Tuning a nanobody against a Fibrisoma carrier domain-containing protein

Our target is a carrier domain-containing protein from Fibrisoma: MTNDFDMTDSMNAPVRRMLREMGVRQEALTNEADLTLDLGLDSLDRIDLLVQLEIRYGIRIVDQEWHRLHTIRQMEYYVAEQIGRKRCLTSSLVKADIETAA

Our starting binder is this nanobody, numbered sequentially along its chain: QVQLQESGGGSVQAGGSLRLSCVASGSISSIRVMDWYRQAPGKQRELVAGITARDVAYYGDFVKGRFTISRDNAKNTVYLQMDSLKPEDTAVYYCAASTRGAFYGSPDYWGHGTQVTVSS

Here is the predicted structure of the unmutated complex.
């Protein structure tokens, strides 16, 4: 019996998770897949994906940078970076809240 | 309208190989994805493999490297090379096509199906 899914490498990643929830065939969620040309997302679908990622992960996605991204690999890398930046900002805000709430 | 015609099915012994072909005709410029599905008696139809217009291939988990999907754009034909066949691969194999890409579930067009039987 083999473990055919690697949750840390593909299906647990933020963009893949959101695409599955939007109804994309999980087998098609490869790093090389182009969201528009392979998966068929139109501009409204891409905006919805952006919004859901911002809401779910509490991050800001820069529109200019988002429009340049095409594949799942590119988008996952970008989103991971934004999550990392948010963690730093959240740490600073929590520290400030503690100082003021005393 | 898109028409899909499968060929290459048949009977083989376990461990053998078959190559399925699917020729698309009609309004083929609208096709974004071609897939192979299979359905065994009493089971639900399941994805075997798919390939996009950019040659991005994907496979069902059960394939485990035994099958390879490919395309010949000049002939509007998609192939499924099936190696190391097992009795559990016995099913009707269907070619399918989608005009929207892989995003919205079920394919838009289906072929008639071709029977594959693998004997132990």
């Amino acid at each position: 019996m083999t473990n055919d899914f690697d949750m840390t490498d593909s299906m647990n990643a933020p963009v893949r998770r959101m695409l599955r929830e939007m109804g994309v065939r999980q087998e098609a969620l490869t790093n090389e897949a182009d969201l528009t040309l392979d998966l068929g997302l139109d501009s409204l679908d891409r905006i919805d994906l952006l919004v859901q990622l911002e809401i779910r992960y509490g991050i800001r996605i820069v529109d200019q940078e988002w429009h340049r991204l095409h594949t799942i690999r590119q988008m996952e890398y970008y989103v991971a970076e934004q999550i990392g930046r948010k963690r730093c900002l959240t740490s600073s805000l929590v520290k400030a809240d503690i100082e003021t709430a005393a | 309208q898109v028409q899909l015609q499968e060929s290459g099915g048949g009977s083989v012994q376990a461990g053998g190989s078959l190559r399925l072909s699917c020729v698309a005709s009609g309004s083929i410029s609208s096709i974004r994805v071609m897939d192979w599905y299979r359905q065994a008696p009493g089971k639900q139809r399941e994805l075997v493999a798919g390939i996009t217009a950019r040659d991005v291939a994907y496979y069902g988990d059960f394939v485990k490297g035994r099958f390879t999907i490919s395309r010949d754009n000049a002939k509007n034909t998609v192939y499924l090379q099936m190696d190391s066949l097992k009795p559990e691969d016995t099913a009707v194999y269907y070619c399918a096509a989608s005009t929207r890409g892989a995003f919205y579930g079920s394919p838009d067009y289906w072929g008639h199906g071709t029977q594959v039987t693998v004997s132990s």

Every structure and binding outcome here is a computed prediction, untested by experiment.

The first mutant combines Tyr58→Thr in the binder's CDR2 with Gly101→Asp in CDR3. Tyr58 hydrogen-bonds to the target's Arg25 and lies against Glu27 and Ala28, while Gly101 only brushes target residues Asp38 through Gly40. In our computational screen, the pair is predicted to weaken binding greatly. No reliable bound structure emerges. Threonine may be too short to reach Arg25, or the new aspartate may repel Asp38.

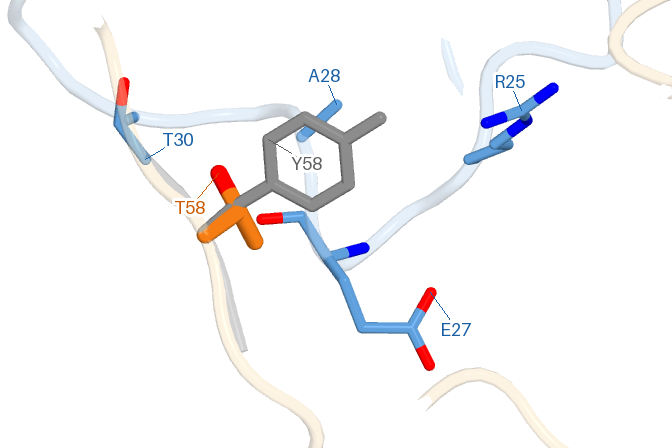
Tyr58→Thr overlaid on the earlier pose near Arg25, Glu27 and Ala28, with the old side chain gray, the new one orange and target residues blue. Throughout, dashed lines are the polar contacts of just the one model drawn; the discussion ignores those that don't recur across predictions.

Next come Arg54→Lys in CDR2 and Phe103→Leu in CDR3. Arg54 salt-bridges the target's Asp38 and touches Leu37. Phe103 nestles among the target's Met22, Val24, Gly40, Leu41 and Asp45, its backbone bonded to Leu39. Relative to the best design so far, this mutant is likely detrimental to binding. Its placement is uncertain. Lysine keeps the charge and leucine the greasiness, so perhaps shape matters too.

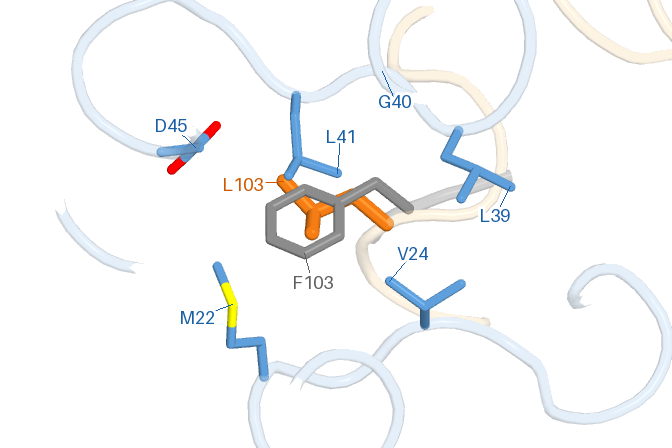
Phe103→Leu beside the target's Met22, Val24 and Leu41.

Now take Arg32→Met in CDR1 with Gly101→Trp. Arg32 grazes the target's Thr36 and Leu37, and Gly101 skims Asp38 through Gly40. This form of the binder is predicted to grip less tightly. We get no trustworthy pose, and can only suspect that tryptophan crowds a spot where glycine fits.

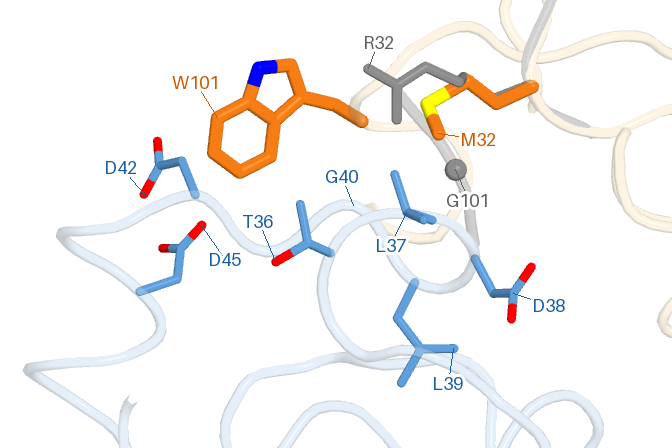
Gly101→Trp and Arg32→Met overlaid on the earlier pose, near the target's Thr36 through Gly40.

Arg100→Gly and Ala102→Gly both fall in CDR3. Arg100 lightly touches the target's Leu39 and Gly40. Ala102 rests on Leu39 and makes backbone hydrogen bonds with it and Asp38. Our screen predicts much weaker binding, with no dependable complex. Three glycines in a row may leave the loop too floppy to hold those bonds.

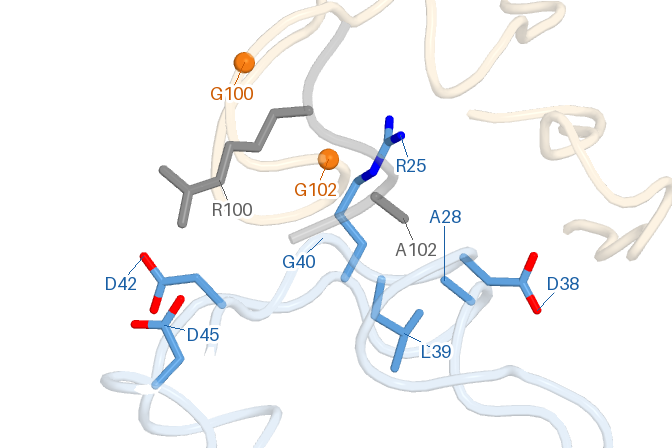
Ala102→Gly and Arg100→Gly near the target's Asp38, Leu39 and Gly40.

We turn to Val33→Ile in CDR1, paired with Arg100→Pro. Val33 just reaches the target's Arg25 and Asp38, and Arg100 is at the margin by Leu39. The pair is likely very detrimental to binding, and the model cannot settle on a pose. Such light contacts don't explain the drop, though proline could distort CDR3.

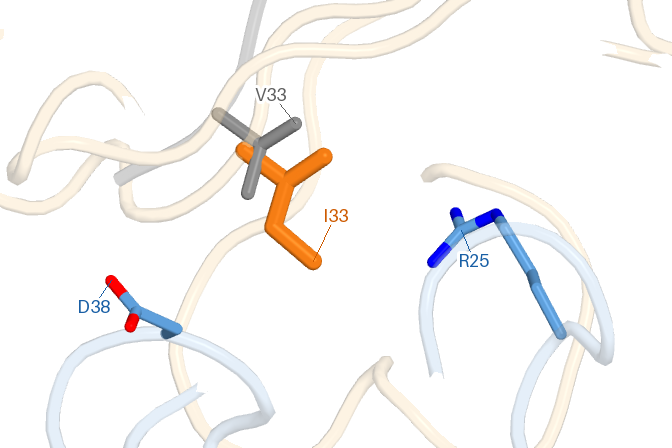
Val33→Ile beside the target's Arg25 and Asp38.

Staying in CDR3, we have Ser98→Thr and Tyr104→His. Ser98 hydrogen-bonds to the target's Arg25, and Tyr104 grazes Asp45. The modelled grip is looser, and the binding position is unresolved. Threonine's extra methyl might disturb the bond to Arg25, but we cannot separate the two swaps.

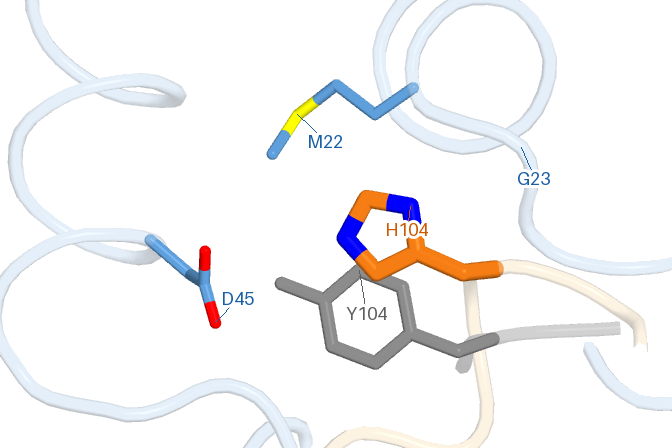
Tyr104→His near the target's Met22, Gly23 and Asp45.

The next mutant joins Arg32→Lys to Tyr58→Gln. Arg32 sits lightly by the target's Thr36, while Tyr58 bonds to Arg25 and covers Glu27 and Ala28. The screen predicts weaker binding and gives no firm pose. Glutamine can hydrogen-bond, so the missing piece may be a flat ring.

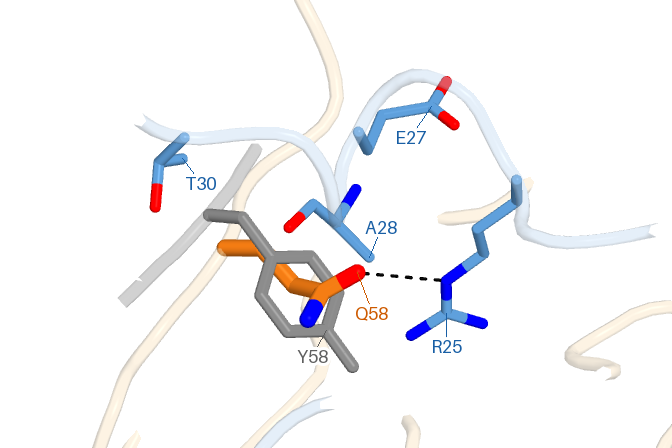
Tyr58→Gln beside the target's Arg25, Glu27 and Ala28.

Consider Thr52→Gln in CDR2 with Phe103→Tyr. Thr52 presses against the target's Asp38 and hydrogen-bonds to it, and Phe103 occupies the patch around Val24 and Leu41. Together these swaps are likely detrimental to binding. No convincing complex forms. Glutamine may be too long, or tyrosine's hydroxyl unwelcome in a largely nonpolar patch.

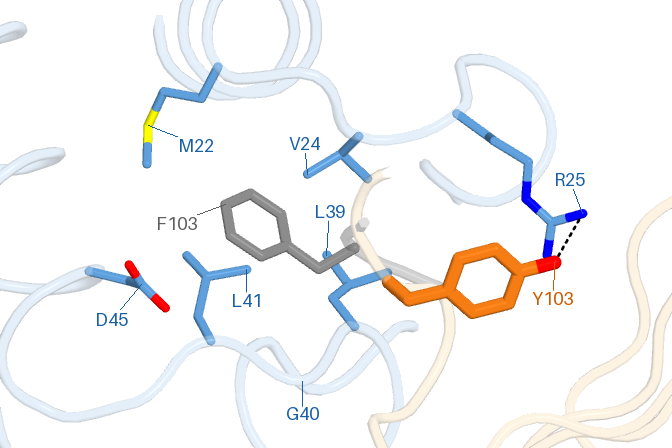
Phe103→Tyr among the target's Met22, Val24 and Leu41.

Then we try Tyr104→Lys and Pro107→Ile in CDR3, where the old residues only skim the target's Asp45 and Arg25, respectively. This form is predicted to grip about as tightly, so we keep the starting design. Lys104 finds no lasting partner, Ile107 still grazes Arg25, and the binder's Tyr58 and Gly105 lose their hydrogen bonds to that arginine. Both positions seem to tolerate change.

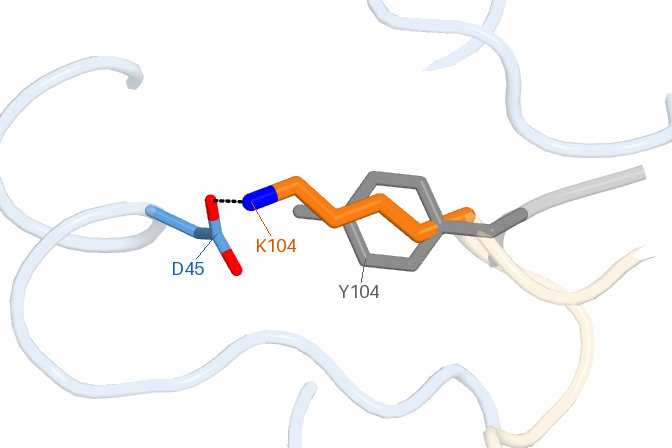
Tyr104→Lys near the target's Asp45.

Here is Ala102→Met with Phe103→Tyr. Both old residues make backbone bonds to the target's Leu39, with the alanine resting on it and the phenylalanine against Val24 and Leu41. We compute weaker binding, without a reliable pose. Enlarging either side chain might push those backbones apart.

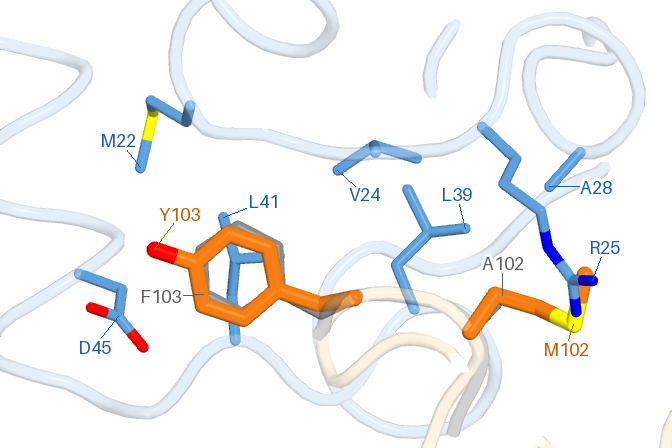
Phe103→Tyr and Ala102→Met near the target's Val24, Leu39 and Leu41.

Now Val56→Asn in CDR2 accompanies Pro107→Asp. Val56 leans on the target's Asp38, and Pro107 brushes Arg25. The pair is likely highly beneficial for binding, and we carry both forward. Asn56 hydrogen-bonds to Asp38, and Asp107 salt-bridges Arg25. The binder's Leu47 and Tyr58 now lie against Arg25, though Tyr58 loses its hydrogen bond. Phe103 trades the target's Met22 for Gly23, and Ala102 loses its backbone bond to Asp38. Giving two charged target residues complementary partners plausibly explains the gain, but we cannot divide the credit.

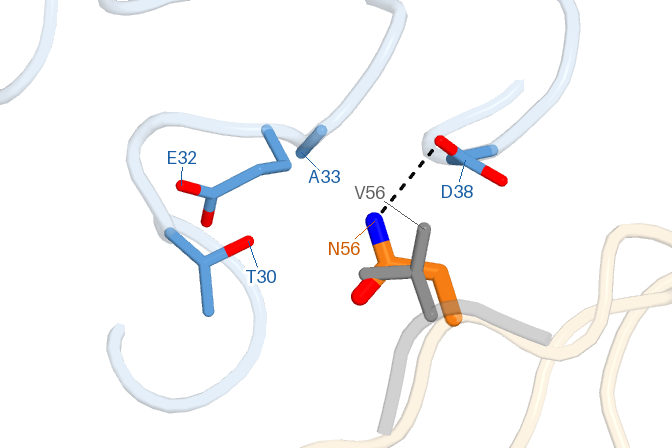
Val56→Asn near the target's Glu32 and Asp38.

On that background come Tyr58→His and Tyr104→Met. Tyr58 contacts the target's Arg25, Glu27 and Ala28. Tyr104 now lies along Gly23 through Arg25, hydrogen-bonding to the backbones of Gly23 and Gln26. This form is predicted to grip more tightly and becomes the best design so far. His58 restores the hydrogen bond to Arg25 and still covers Glu27 and Ala28. Met104 keeps the Gly23 backbone bond and touches Arg25, while the binder's Tyr37 loses a bond to that arginine. Histidine may help by offering both a ring and a well-placed polar atom.

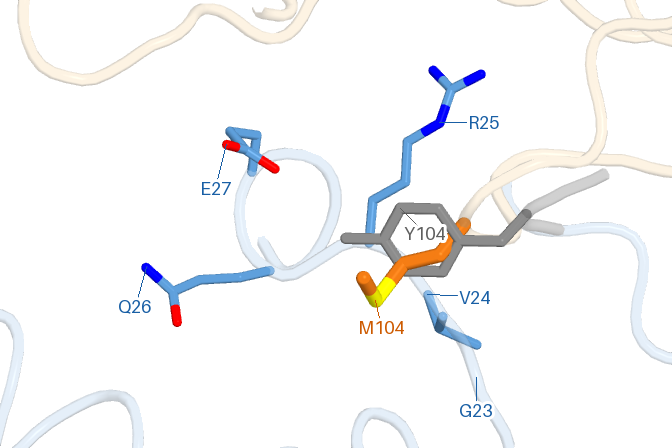
Tyr104→Met along the target's Gly23 through Glu27.

Next are Asp35→Trp in CDR1 and Thr52→Arg. Asp35 salt-bridges the target's Arg25, and Thr52 bonds to Asp38. Our screen predicts far weaker binding, and no credible pose remains. Tryptophan cannot replace the salt bridge, and arginine, though its charge suits Asp38, may simply not fit.

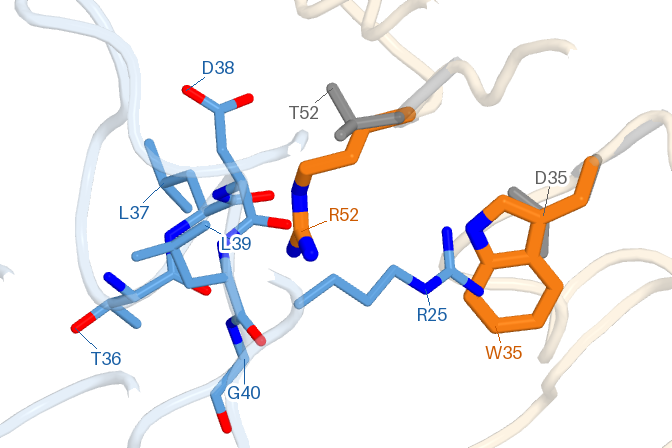
Thr52→Arg and Asp35→Trp overlaid on the earlier pose, near the target's Arg25 and Asp38.

We move to Arg32→Tyr and Thr52→Asn. Arg32 by now hydrogen-bonds to the backbone of the target's Thr36, and Thr52 holds Asp38. This mutant is likely very detrimental to binding. The nanobody docks differently, with both new residues against the target's Gly23 and Asn52 bonded to the Met22 backbone. Losing the two old anchors may undo the original arrangement.

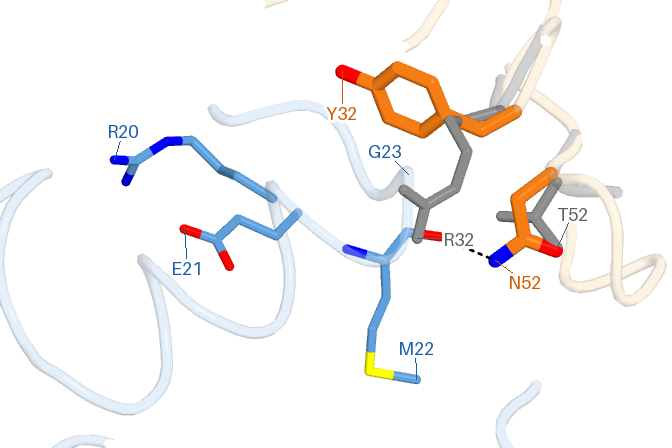
Thr52→Asn and Arg32→Tyr near the target's Arg20 through Gly23, with the old binder overlaid on the mutant's pose.

Another mutant pairs Thr52→His with Phe103→Tyr. Thr52 bonds to the target's Asp38, and Phe103 sits among Gly23, Val24, Gly40 and Leu41. The predicted grip is much looser, with no secure placement. Crowding is plausible at either site. All three mutants with Tyr103 have lost ground, though each carries a second swap.

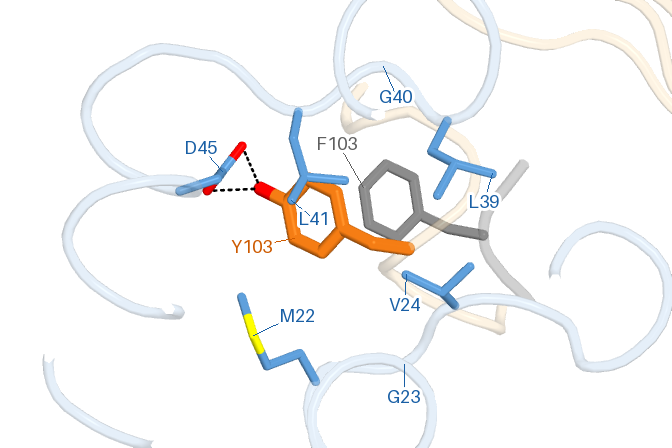
Phe103→Tyr among the target's Gly23, Val24, Gly40 and Leu41.

Now take Thr52→Ser and Asn56→Gln. Both old residues touch the target's Asp38 and hydrogen-bond to it. In our screen the pair is predicted to strengthen binding, so we keep both. Ser52 retains its bond and contact. Gln56 gives up its bond but spans the target's Asp38 and Glu32. A small hydroxyl seems sufficient at 52, and glutamine's extra reach may add useful contact.

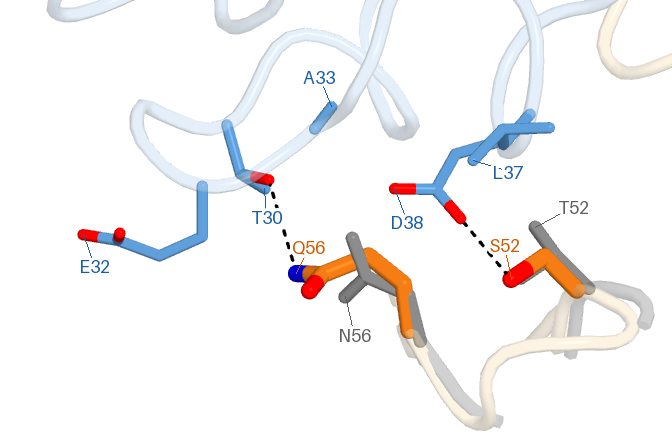
Asn56→Gln and Thr52→Ser near the target's Glu32 and Asp38.

From there we try Gln56→Arg and Phe103→Leu. Gln56 lies against the target's Glu32 and Asp38, and Phe103 against Gly23, Val24, Gly40 and Leu41. Relative to the best design so far, this is likely very detrimental to binding. Arg56 touches the same acids without forming a salt bridge, while Leu103 keeps only Val24. The shrunken contact at 103 is a plausible cause, though arginine may contribute.

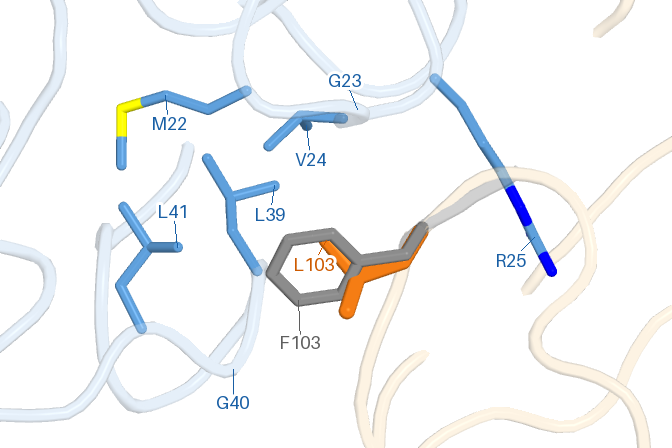
Phe103→Leu near the target's Val24, Gly40 and Leu41.

Then come Gln56→Ile and His58→Tyr. Gln56 contacts the target's Glu32 and Asp38, while His58 bonds to Arg25 and covers Glu27 and Ala28. This form is predicted to grip less tightly. Ile56 loses Glu32, whereas Tyr58 matches histidine's contacts. The binder's Tyr37 and the Phe103 backbone gain bonds to Arg25, but Leu47 leaves that arginine and Phe103 leaves the target's Gly23. Nonpolar isoleucine may be a poor neighbor for two acids.

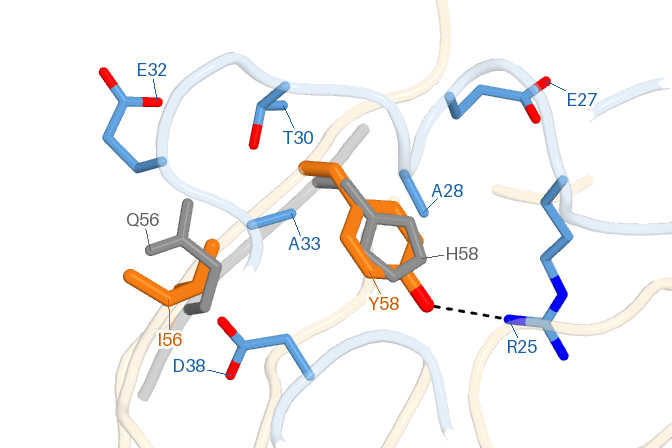
His58→Tyr and Gln56→Ile near the target's Arg25, Glu27, Glu32 and Asp38.

So the overall best design carries Thr52→Ser, Val56→Gln, Tyr58→His, Tyr104→Met and Pro107→Asp. It has a confidently modelled interface and is predicted to bind far better than the start.

Here is its sequence: QVQLQESGGGSVQAGGSLRLSCVASGSISSIRVMDWYRQAPGKQRELVAGISARDQAHYGDFVKGRFTISRDNAKNTVYLQMDSLKPEDTAVYYCAASTRGAFMGSDDYWGHGTQVTVSS

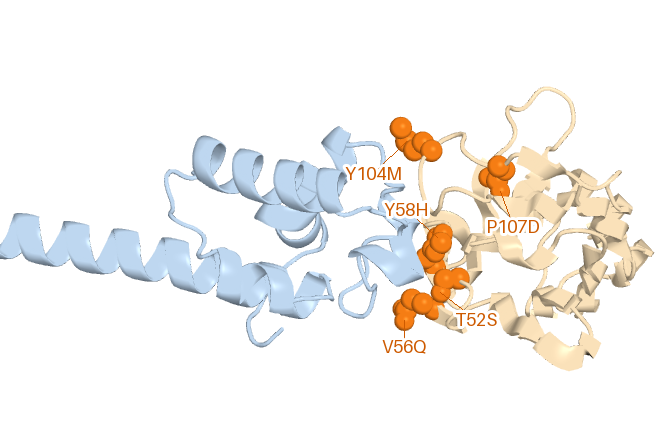
The final complex, with the target pale blue, the binder pale orange and side chains that differ from the start as orange spheres.

What does this target want? The predictions favor surrounding its Arg25 with acids at binder positions 35 and 107 and a hydrogen-bonding ring, preferably histidine, at 58, with Leu47 and Met104 alongside. For the target's Asp38, they favor a small hydroxyl at 52, arginine at 54 and a neutral amide at 56, with the binder's Arg32 reaching the nearby Thr36 backbone. In CDR3, they favor Ala102 against the target's Leu39 and phenylalanine at 103, across Gly23, Val24, Gly40 and Leu41.

They disfavor anything larger than threonine at binder position 52, losing the ring at 58, replacing Asp35 or Phe103, and disturbing residues 100 through 102. Every swap came with a partner, so each of these preferences remains an inference.